Designing a nanobody against a cupin domain

How can a binder engage a surface where aromatic rings, charged side chains and backbone polar groups lie side by side? It must cover the greasy parts while replacing the hydrogen bonds that the polar parts make with water. Here that surface is formed by strands and loops of a Cupin 2 conserved barrel domain-containing protein, and the binder is a nanobody. Every structure and binding effect described here is computed rather than measured.

Target sequence: MCFTERPVVQKINKLYQENFGFGGLVHVTLSGAVHHGNKGVEVWLQTFAPGYATNVRSQEQDTVVVVLRGEGALRFRPNHTDHVSPAPFESTPFRANSTVIIPRNTVHQLVNSSKKRLQFLHIFGKPPIRFREFASWEEAQGKKVFPGPFDRKCLPGSFFGGHRASPSQDM

Starting nanobody: DVQLQESGGGLVQAGGSLRLSCAASGSSLAFSGIGWWRQAPGKEREFVARINDNGGTYLADSVKGRFTISIDSAENTLALQMNRLKPEDTAVYYCFARGVNEYWGQGTQVTVSS

Folding the sequences together gives this model.
């Protein structure tokens, strides 16, 4: 479904599903500016396989993550001046039934170091999401990424919103 | 645990080409990015090229138009095609993958003679 101006109810399993990271990341846009015309919030459902970690990145939006299943960690570059820190990032574990609050412009990475799938909602204010990606934790400024890797395009004629598992014979 | 193994390095004359390969093996191959860094003698290790989890590619300005990065998904190998090589491309080239840990290969020597 693309470009709606009306309230809509959709089943999550009928939405378009993207697979990235050699099978390590499954992404579903639950609400976004491109898919739904939502100018106030963008919401993702993401599933990380064991061992998956995001790129090191920041975004201009405040972000809330709601952990639905599994466990992982938030790695982040501290904002305060800490000239004695021996590591390029701090790490804070999280598990299901937790929220992860990521202030705007925080350089961070979400990781699944467990042996189980990690699933969460990712909630952003005010799309479009403006990312920077960092080649290393030591890189002073990241490279802008726009349009972002998710909720990029809605092409109804050549692309079916929501992943239809396959065209089945109608029974 | 992830292990990366590079191959394809060697000696080549300026203007020539080389193709590097990196094979990944281990218990989990879920990466958000995989690519190449290089280190010339007496210099800091520097970024060369990367493929992100969404298939996007990024190359350092010094190699744009000359190098191409790709993945052979059937063999789980990363390739770096290096064309129009210059003496300043001489370095040890390291395969790099980003998952929960940062994984590095042992490196392969590329030497470009004038």
């Amino acid at each position: 479904m693309c470009f709606t101006e009306r309230p809509v109810v959709q089943k999550i399993n009928k939405l378009y599903q993207e697979n990235f990271g050699f099978g390590g990341l499954v992404h579903v846009t639950l609400s976004g500016a491109v898919h739904h015309g939502n100018k106030g919030v963008e919401v993702w459902l993401q599933t990380f396989a064991p061992g998956y970690a995001t790129n090191v990145r920041s975004q201009e939006q405040d972000t809330v993550v709601v952990v639905l299943r599994g466990e992982g960690a938030l790695r982040f570059r501290p904002n305060h001046t800490d000239h004695v820190s021996p590591a390029p990032f701090e790490s804070t574990p999280f598990r299901a039934n937790s929220t992860v609050i990521i202030p705007r412009n925080t350089v961070h990475q979400l990781v699944n170091s467990s042996k189980k799938r990690l699933q969460f909602l990712h909630i952003f204010g005010k799309p479009p999401i403006r990312f920077r990606e960092f080649a290393s934790w030591e890189e002073a400024q990241g490279k802008k990424v726009f349009p972002g890797p998710f909720d990029r395009k809605c092409l109804p004629g050549s692309f079916f919103g929501g992943h239809r598992a396959s065209p089945s014979q109608d029974m | 645990d992830v292990q990366l193994q590079e191959s394809g390095g060697g000696l080549v004359q300026a203007g020539g080409s080389l193709r590097l390969s990196c094979a990944a093996s281990g218990s989990s191959l879920a990466f958000s990015g995989i690519g190449w860094w290089r280190q010339a003698p007496g210099k800091e290790r520097e970024f060369v090229a990367r493929i992100n989890d969404n298939g996007g590619t990024y190359l350092a300005d010094s190699v744009k138009g000359r190098f191409t990065i790709s993945i052979d998904s059937a063999e789980n190998t990363l390739a770096l095609q290096m064309n129009r090589l210059k003496p300043e491309d001489t370095a040890v080239y390291y395969c790099f993958a980003r998952g929960v840990n940062e994984y590095w290969g042992q490196g392969t020597q590329v030497t470009v003679s004038s």

Numbering runs sequentially along each chain, not by an antibody scheme. Each mutant is made from the baseline, the best nanobody so far, and compared with it.

What happens with A30Q+D53T+V100D, one edit in each CDR loop? The mutant is predicted to be strongly deleterious. In the baseline, binder A30 rests against target Y52, binder D53 hydrogen-bonds to target G21 and Y52, and binder V100 lies against target G51 and S113. The mutant cannot be placed reliably on the target, and no single edit can be blamed.

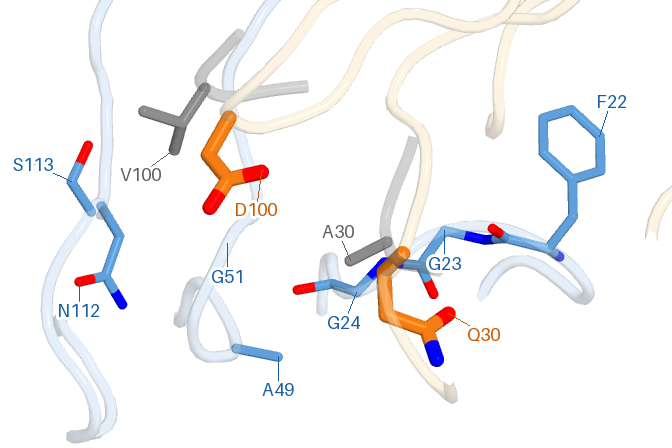
V100D and A30Q near target F22, G51 and S113, with old side chains gray, new ones orange and target residues blue. Here and below, any dashes link polar atoms that lie close in one sampled model; the text follows the consensus of the predictions, so the two can differ.

How does S28D+S32L+N52L fare, across CDR1 and CDR2? It too is predicted to be strongly deleterious, with no dependable bound structure. Binder S28 had hydrogen-bonded to target P50, binder S32 to target A53 and N55, and binder N52 to target E133. Leucine side chains cannot make such bonds, which may contribute.

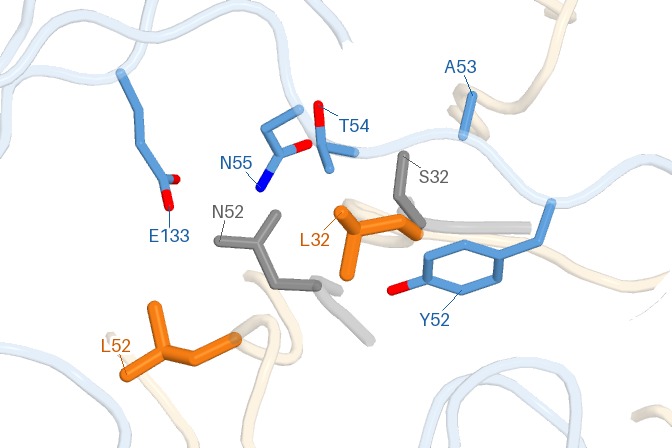
S32L and N52L with target Y52, A53, T54, N55 and E133.

Does adding a side chain in CDR2 with G56N matter? The edit is predicted to be neutral and is not kept. Glycine had no lasting contact, and asparagine only grazes target V145 and R152. Binder N52 gains a hydrogen bond to target N55 while binder D53 loses one to target G21, perhaps an even trade.

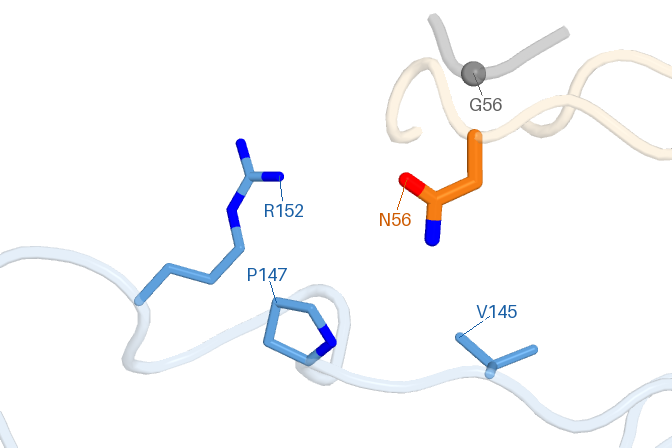
G56N with target V145, P147 and R152.

What about N52D+D53V+E102M, in CDR2 and CDR3? The combination is predicted to be strongly deleterious, and no trustworthy complex emerges. Aspartate at binder 52 would face the like charge of target E133, and valine cannot reproduce the bond from binder D53 to target Y52. Both are plausible costs, whereas binder E102 had only brushed target W137.

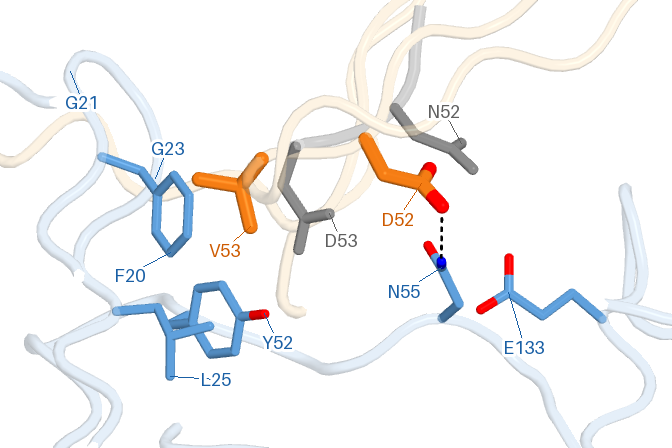
D53V and N52D with target F20, G21, Y52, N55 and E133.

What does a large ring in CDR3, V100W, do? It is predicted to be neutral, so valine stays. Both residues lie against target G51 and S113 and hydrogen-bond through their backbone to target G51 and R75. The extra bulk finds no new partner.

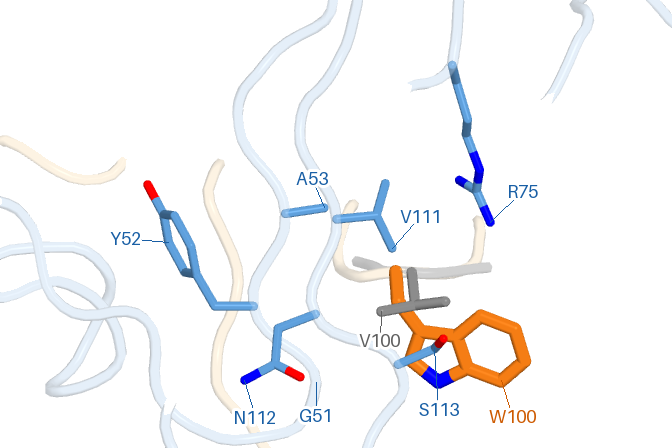
V100W with target G51, R75 and S113.

And a small side chain there, V100A? This is predicted to be beneficial and becomes the baseline. Alanine gives up target S113 but keeps the backbone bonds. Elsewhere, binder W37 gains contact with target S136, and binder N52 bonds to target N55. Alanine may let the nanobody settle differently, though the tolerance of tryptophan argues against simple crowding.

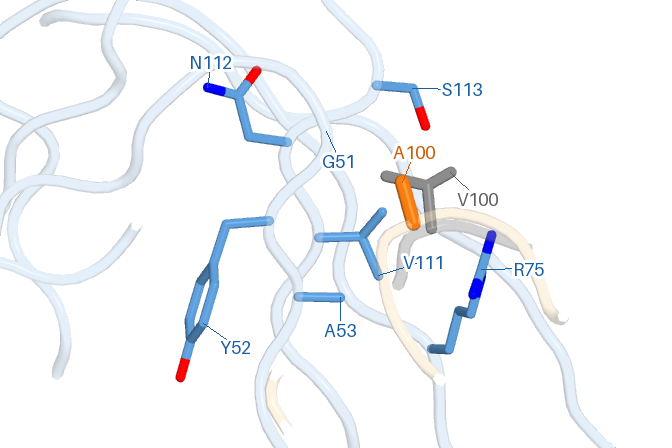
V100A with target G51, R75 and S113.

What follows from S32G+G33N+D53Q, in CDR1 and CDR2? The result is predicted to be strongly deleterious. Binder S32 had hydrogen-bonded along target A53, T54 and N55, a stretch that glycine only skims. Binder N33 and Q53 both bond to target N55, but position 53 loses its contact with target F20 and its hydrogen bond to target Y52, and binder R98 lets go of target F134. The new bonds apparently do not compensate.

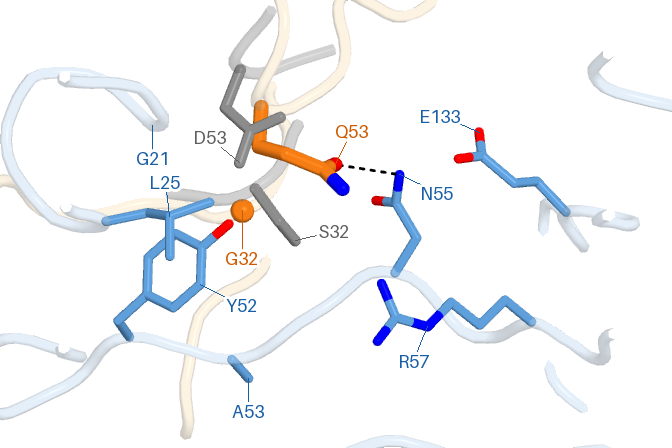
D53Q and S32G with target G21, Y52, A53 and N55.

What if N54G removes a CDR2 side chain? The edit is predicted to be neutral and is set aside. Asparagine lay against target F20, while glycine hardly reaches target F20 and P149, suggesting that this packing contributes little.

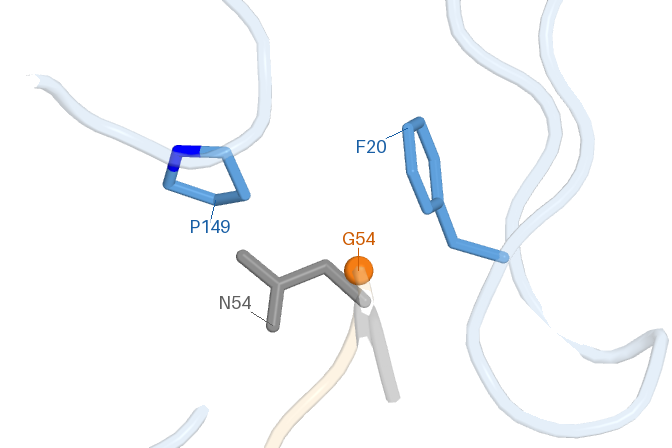
N54G with target F20 and P149.

How about Y58F, which removes a hydroxyl in CDR2? It is also predicted to be neutral, leaving the baseline unchanged. Phenylalanine sits against target E133 and V145, which tyrosine only grazed, but closer contact brings no clear advantage.

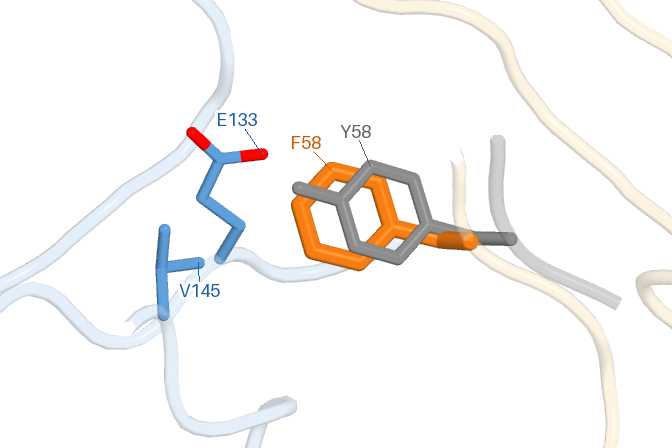
Y58F with target E133 and V145.

What comes of R98L in CDR3? This mutant is predicted to be deleterious. Arginine donated hydrogen bonds to the backbone of target F134 and A135, whereas leucine hovers near target T54, N55, V56 and Q109. A greasy side chain probably suits these mostly polar surroundings poorly, even though binder R50 now bonds to target F134 and binder Y58 to target E133.

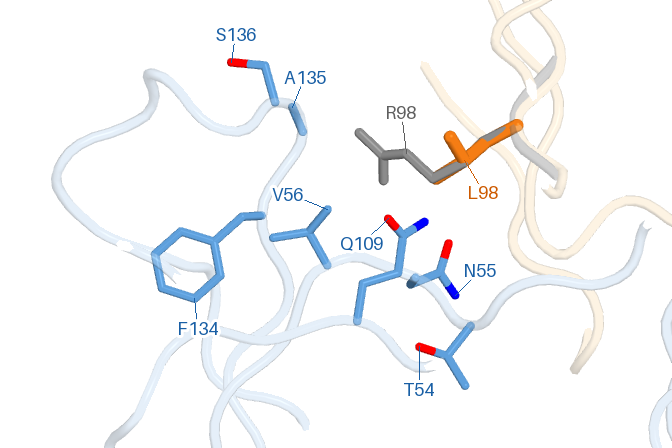
R98L with target T54, N55, Q109, F134 and A135.

Where does A30M+I51P+R98F lead, with an edit in each CDR? It is predicted to be strongly deleterious, without a credible docked arrangement. Methionine enlarges a residue resting on target Y52, and phenylalanine forfeits arginine's hydrogen bonds. Binder I51 had no stable target contact, but proline could distort its backbone. These possibilities cannot be separated.

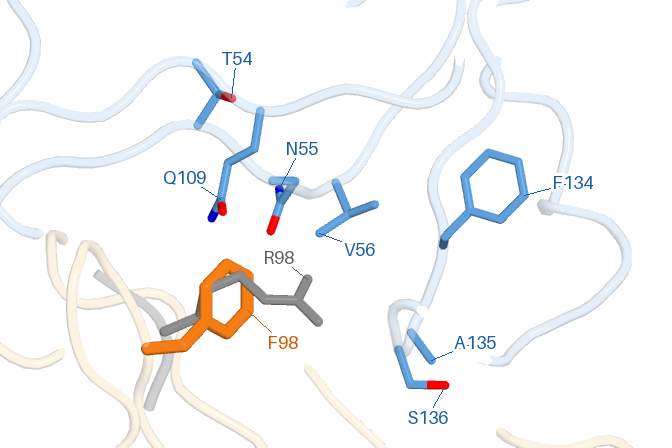
R98F laid onto the baseline's pose, with target N55, Q109, F134 and A135.

Does a larger ring, Y58W, change anything? Its effect is predicted to be neutral, and it is not adopted. Tryptophan covers target E133, K143 and V145, reaching further than tyrosine, but binder N52 loses its bond to target N55, possibly offsetting the packing.

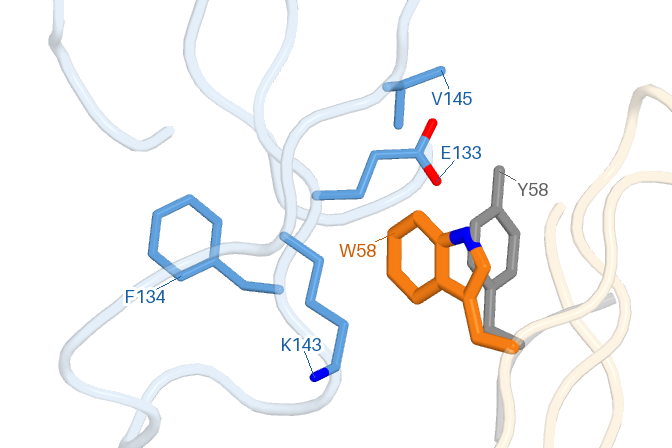
Y58W with target E133, K143 and V145.

What does S32G+Y58H+L59I do to CDR1 and CDR2? The set is predicted to be neutral, and the baseline stands. Glycine loses serine's side-chain contacts but here bonds through its backbone to target A53 and N55. Binder H58 meets target K143, and binder position 59 still has no regular partner. Losing this serine is therefore tolerable in some combinations, perhaps when the backbone stays engaged.

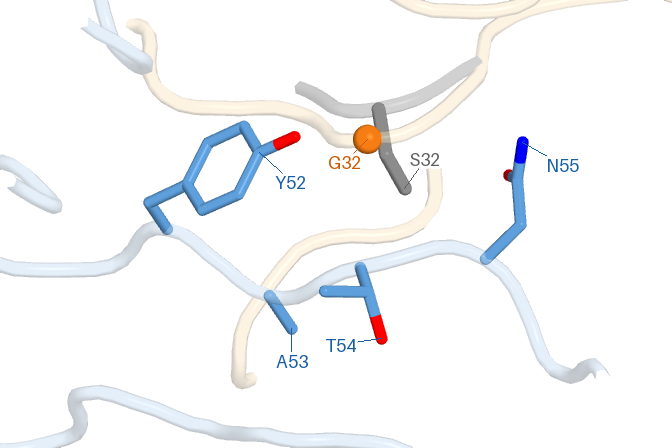
S32G with target Y52, A53, T54 and N55.

How do G33S+Y58F+R98Q work together? They are predicted to be beneficial, and all are carried forward. In CDR1, binder S33 hydrogen-bonds to target N55, which glycine scarcely reached, although binder S32 loses its backbone bond to that residue. Binder F58 lies against target K143 and V145. Glutamine gives up arginine's bonds, as leucine did, but may be more comfortable near polar target T54, N55 and Q109. Y58F alone was neutral, and neither other edit is tested alone, so the credit is shared.

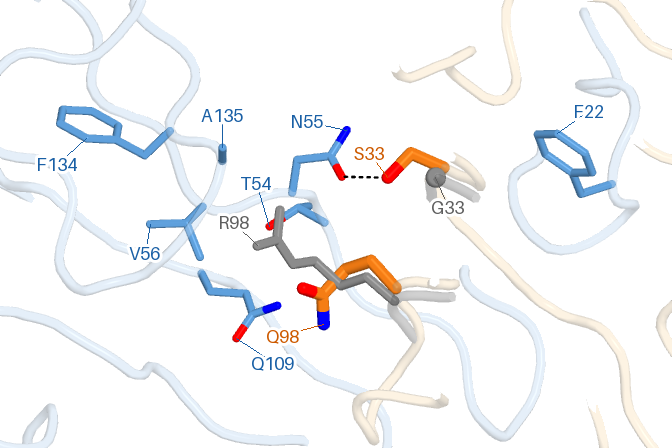
R98Q and G33S with target T54, N55, Q109, F134 and A135.

What is the effect of I34R+N54G+G56N, in CDR1 and CDR2? The mutant is predicted to be beneficial and becomes the baseline. The contacts do not explain why. Binder R34 only brushes target F22, where isoleucine was snug, binder G54 loosens contact with target F20 and P149, and binder N56 just reaches target V145 and P147. Binder S32 regains its backbone bond to target N55, but binder N52 loses its bond there, and binder D53 loses its bond to target G21 and contact with F22. N54G and G56N were each neutral on earlier baselines, which does not establish I34R as the cause.

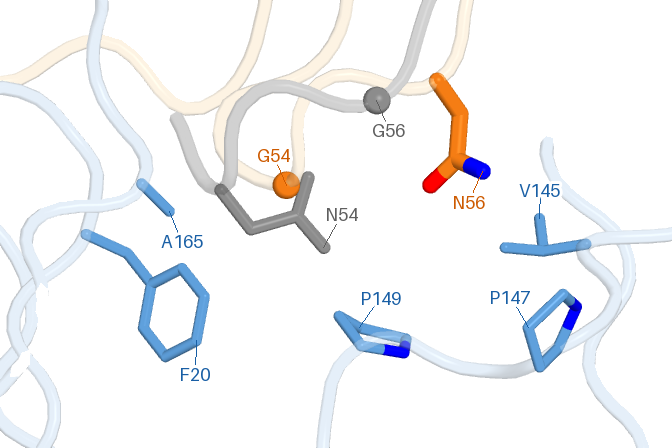
N54G and G56N with target F20, V145, P147 and P149.

What happens when A30G removes a methyl group from CDR1? The edit is predicted to be neutral, and alanine stays. Packing against target Y52 gives way to light contact with it and with target G21, F22, G24 and G51, so the methyl seems dispensable.

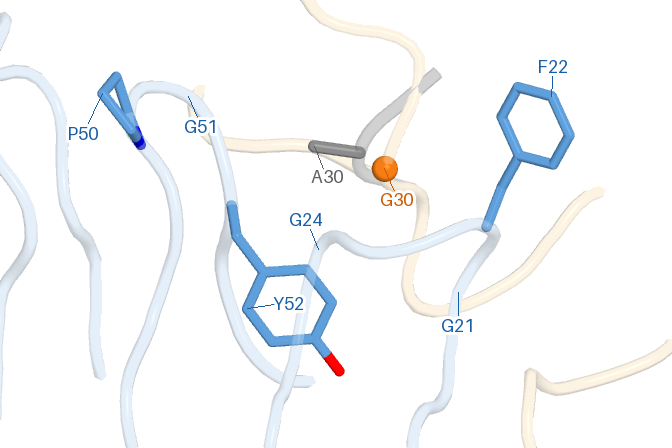
A30G with target G21, F22, G24, G51 and Y52.

And what of S28V, nearby in CDR1? It is likewise predicted to be neutral and is not kept. The starting design's bond from binder S28 to target P50 is no longer steady in this baseline, and valine only grazes that proline, so little seems to be at stake.

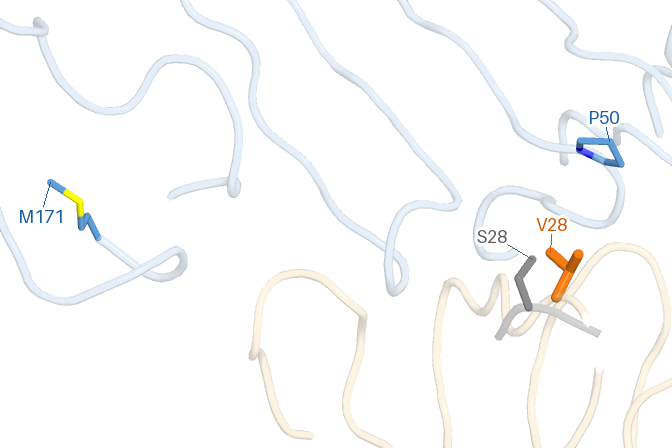
S28V with target P50 and M171.

The best design carries G33S+I34R+N54G+G56N+Y58F+R98Q+V100A. Together these edits are predicted to be strongly beneficial relative to the start, and the interface is modelled with confidence.

Final nanobody: DVQLQESGGGLVQAGGSLRLSCAASGSSLAFSSRGWWRQAPGKEREFVARINDGGNTFLADSVKGRFTISIDSAENTLALQMNRLKPEDTAVYYCFAQGANEYWGQGTQVTVSS

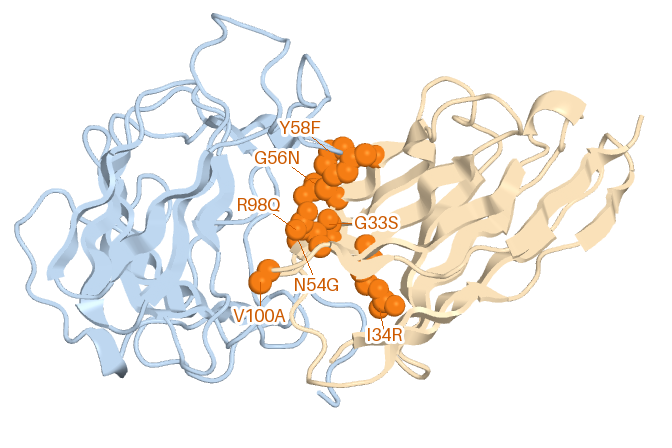
The final complex, with the target pale blue, the binder pale orange and side chains that differ from the start as orange spheres.

What does this target want from a binder? The predictions favor a polar center: serines at binder 32 and 33 bonding to target N55, binder R50 forming a salt bridge with target E133, neutral binder N52 bonding to that same glutamate, and binder D53 bonding to target Y52. Around it they favor nonpolar packing, with binder W37 and F47 on target A135, binder I71 on target F22, and a ring at binder 58 near target K143 and V145. Several of these roles rest on modelled contacts alone.

At binder 100 the backbone makes the hydrogen bonds, and alanine is favored over valine or tryptophan. At binder 98 the predictions favor a polar residue, arginine or glutamine with its accompanying edits, over leucine. They disfavor the combinations that replace binder N52 or D53 or put proline at binder 51, and they show no clear reward for extra bulk at binder 58 or 100.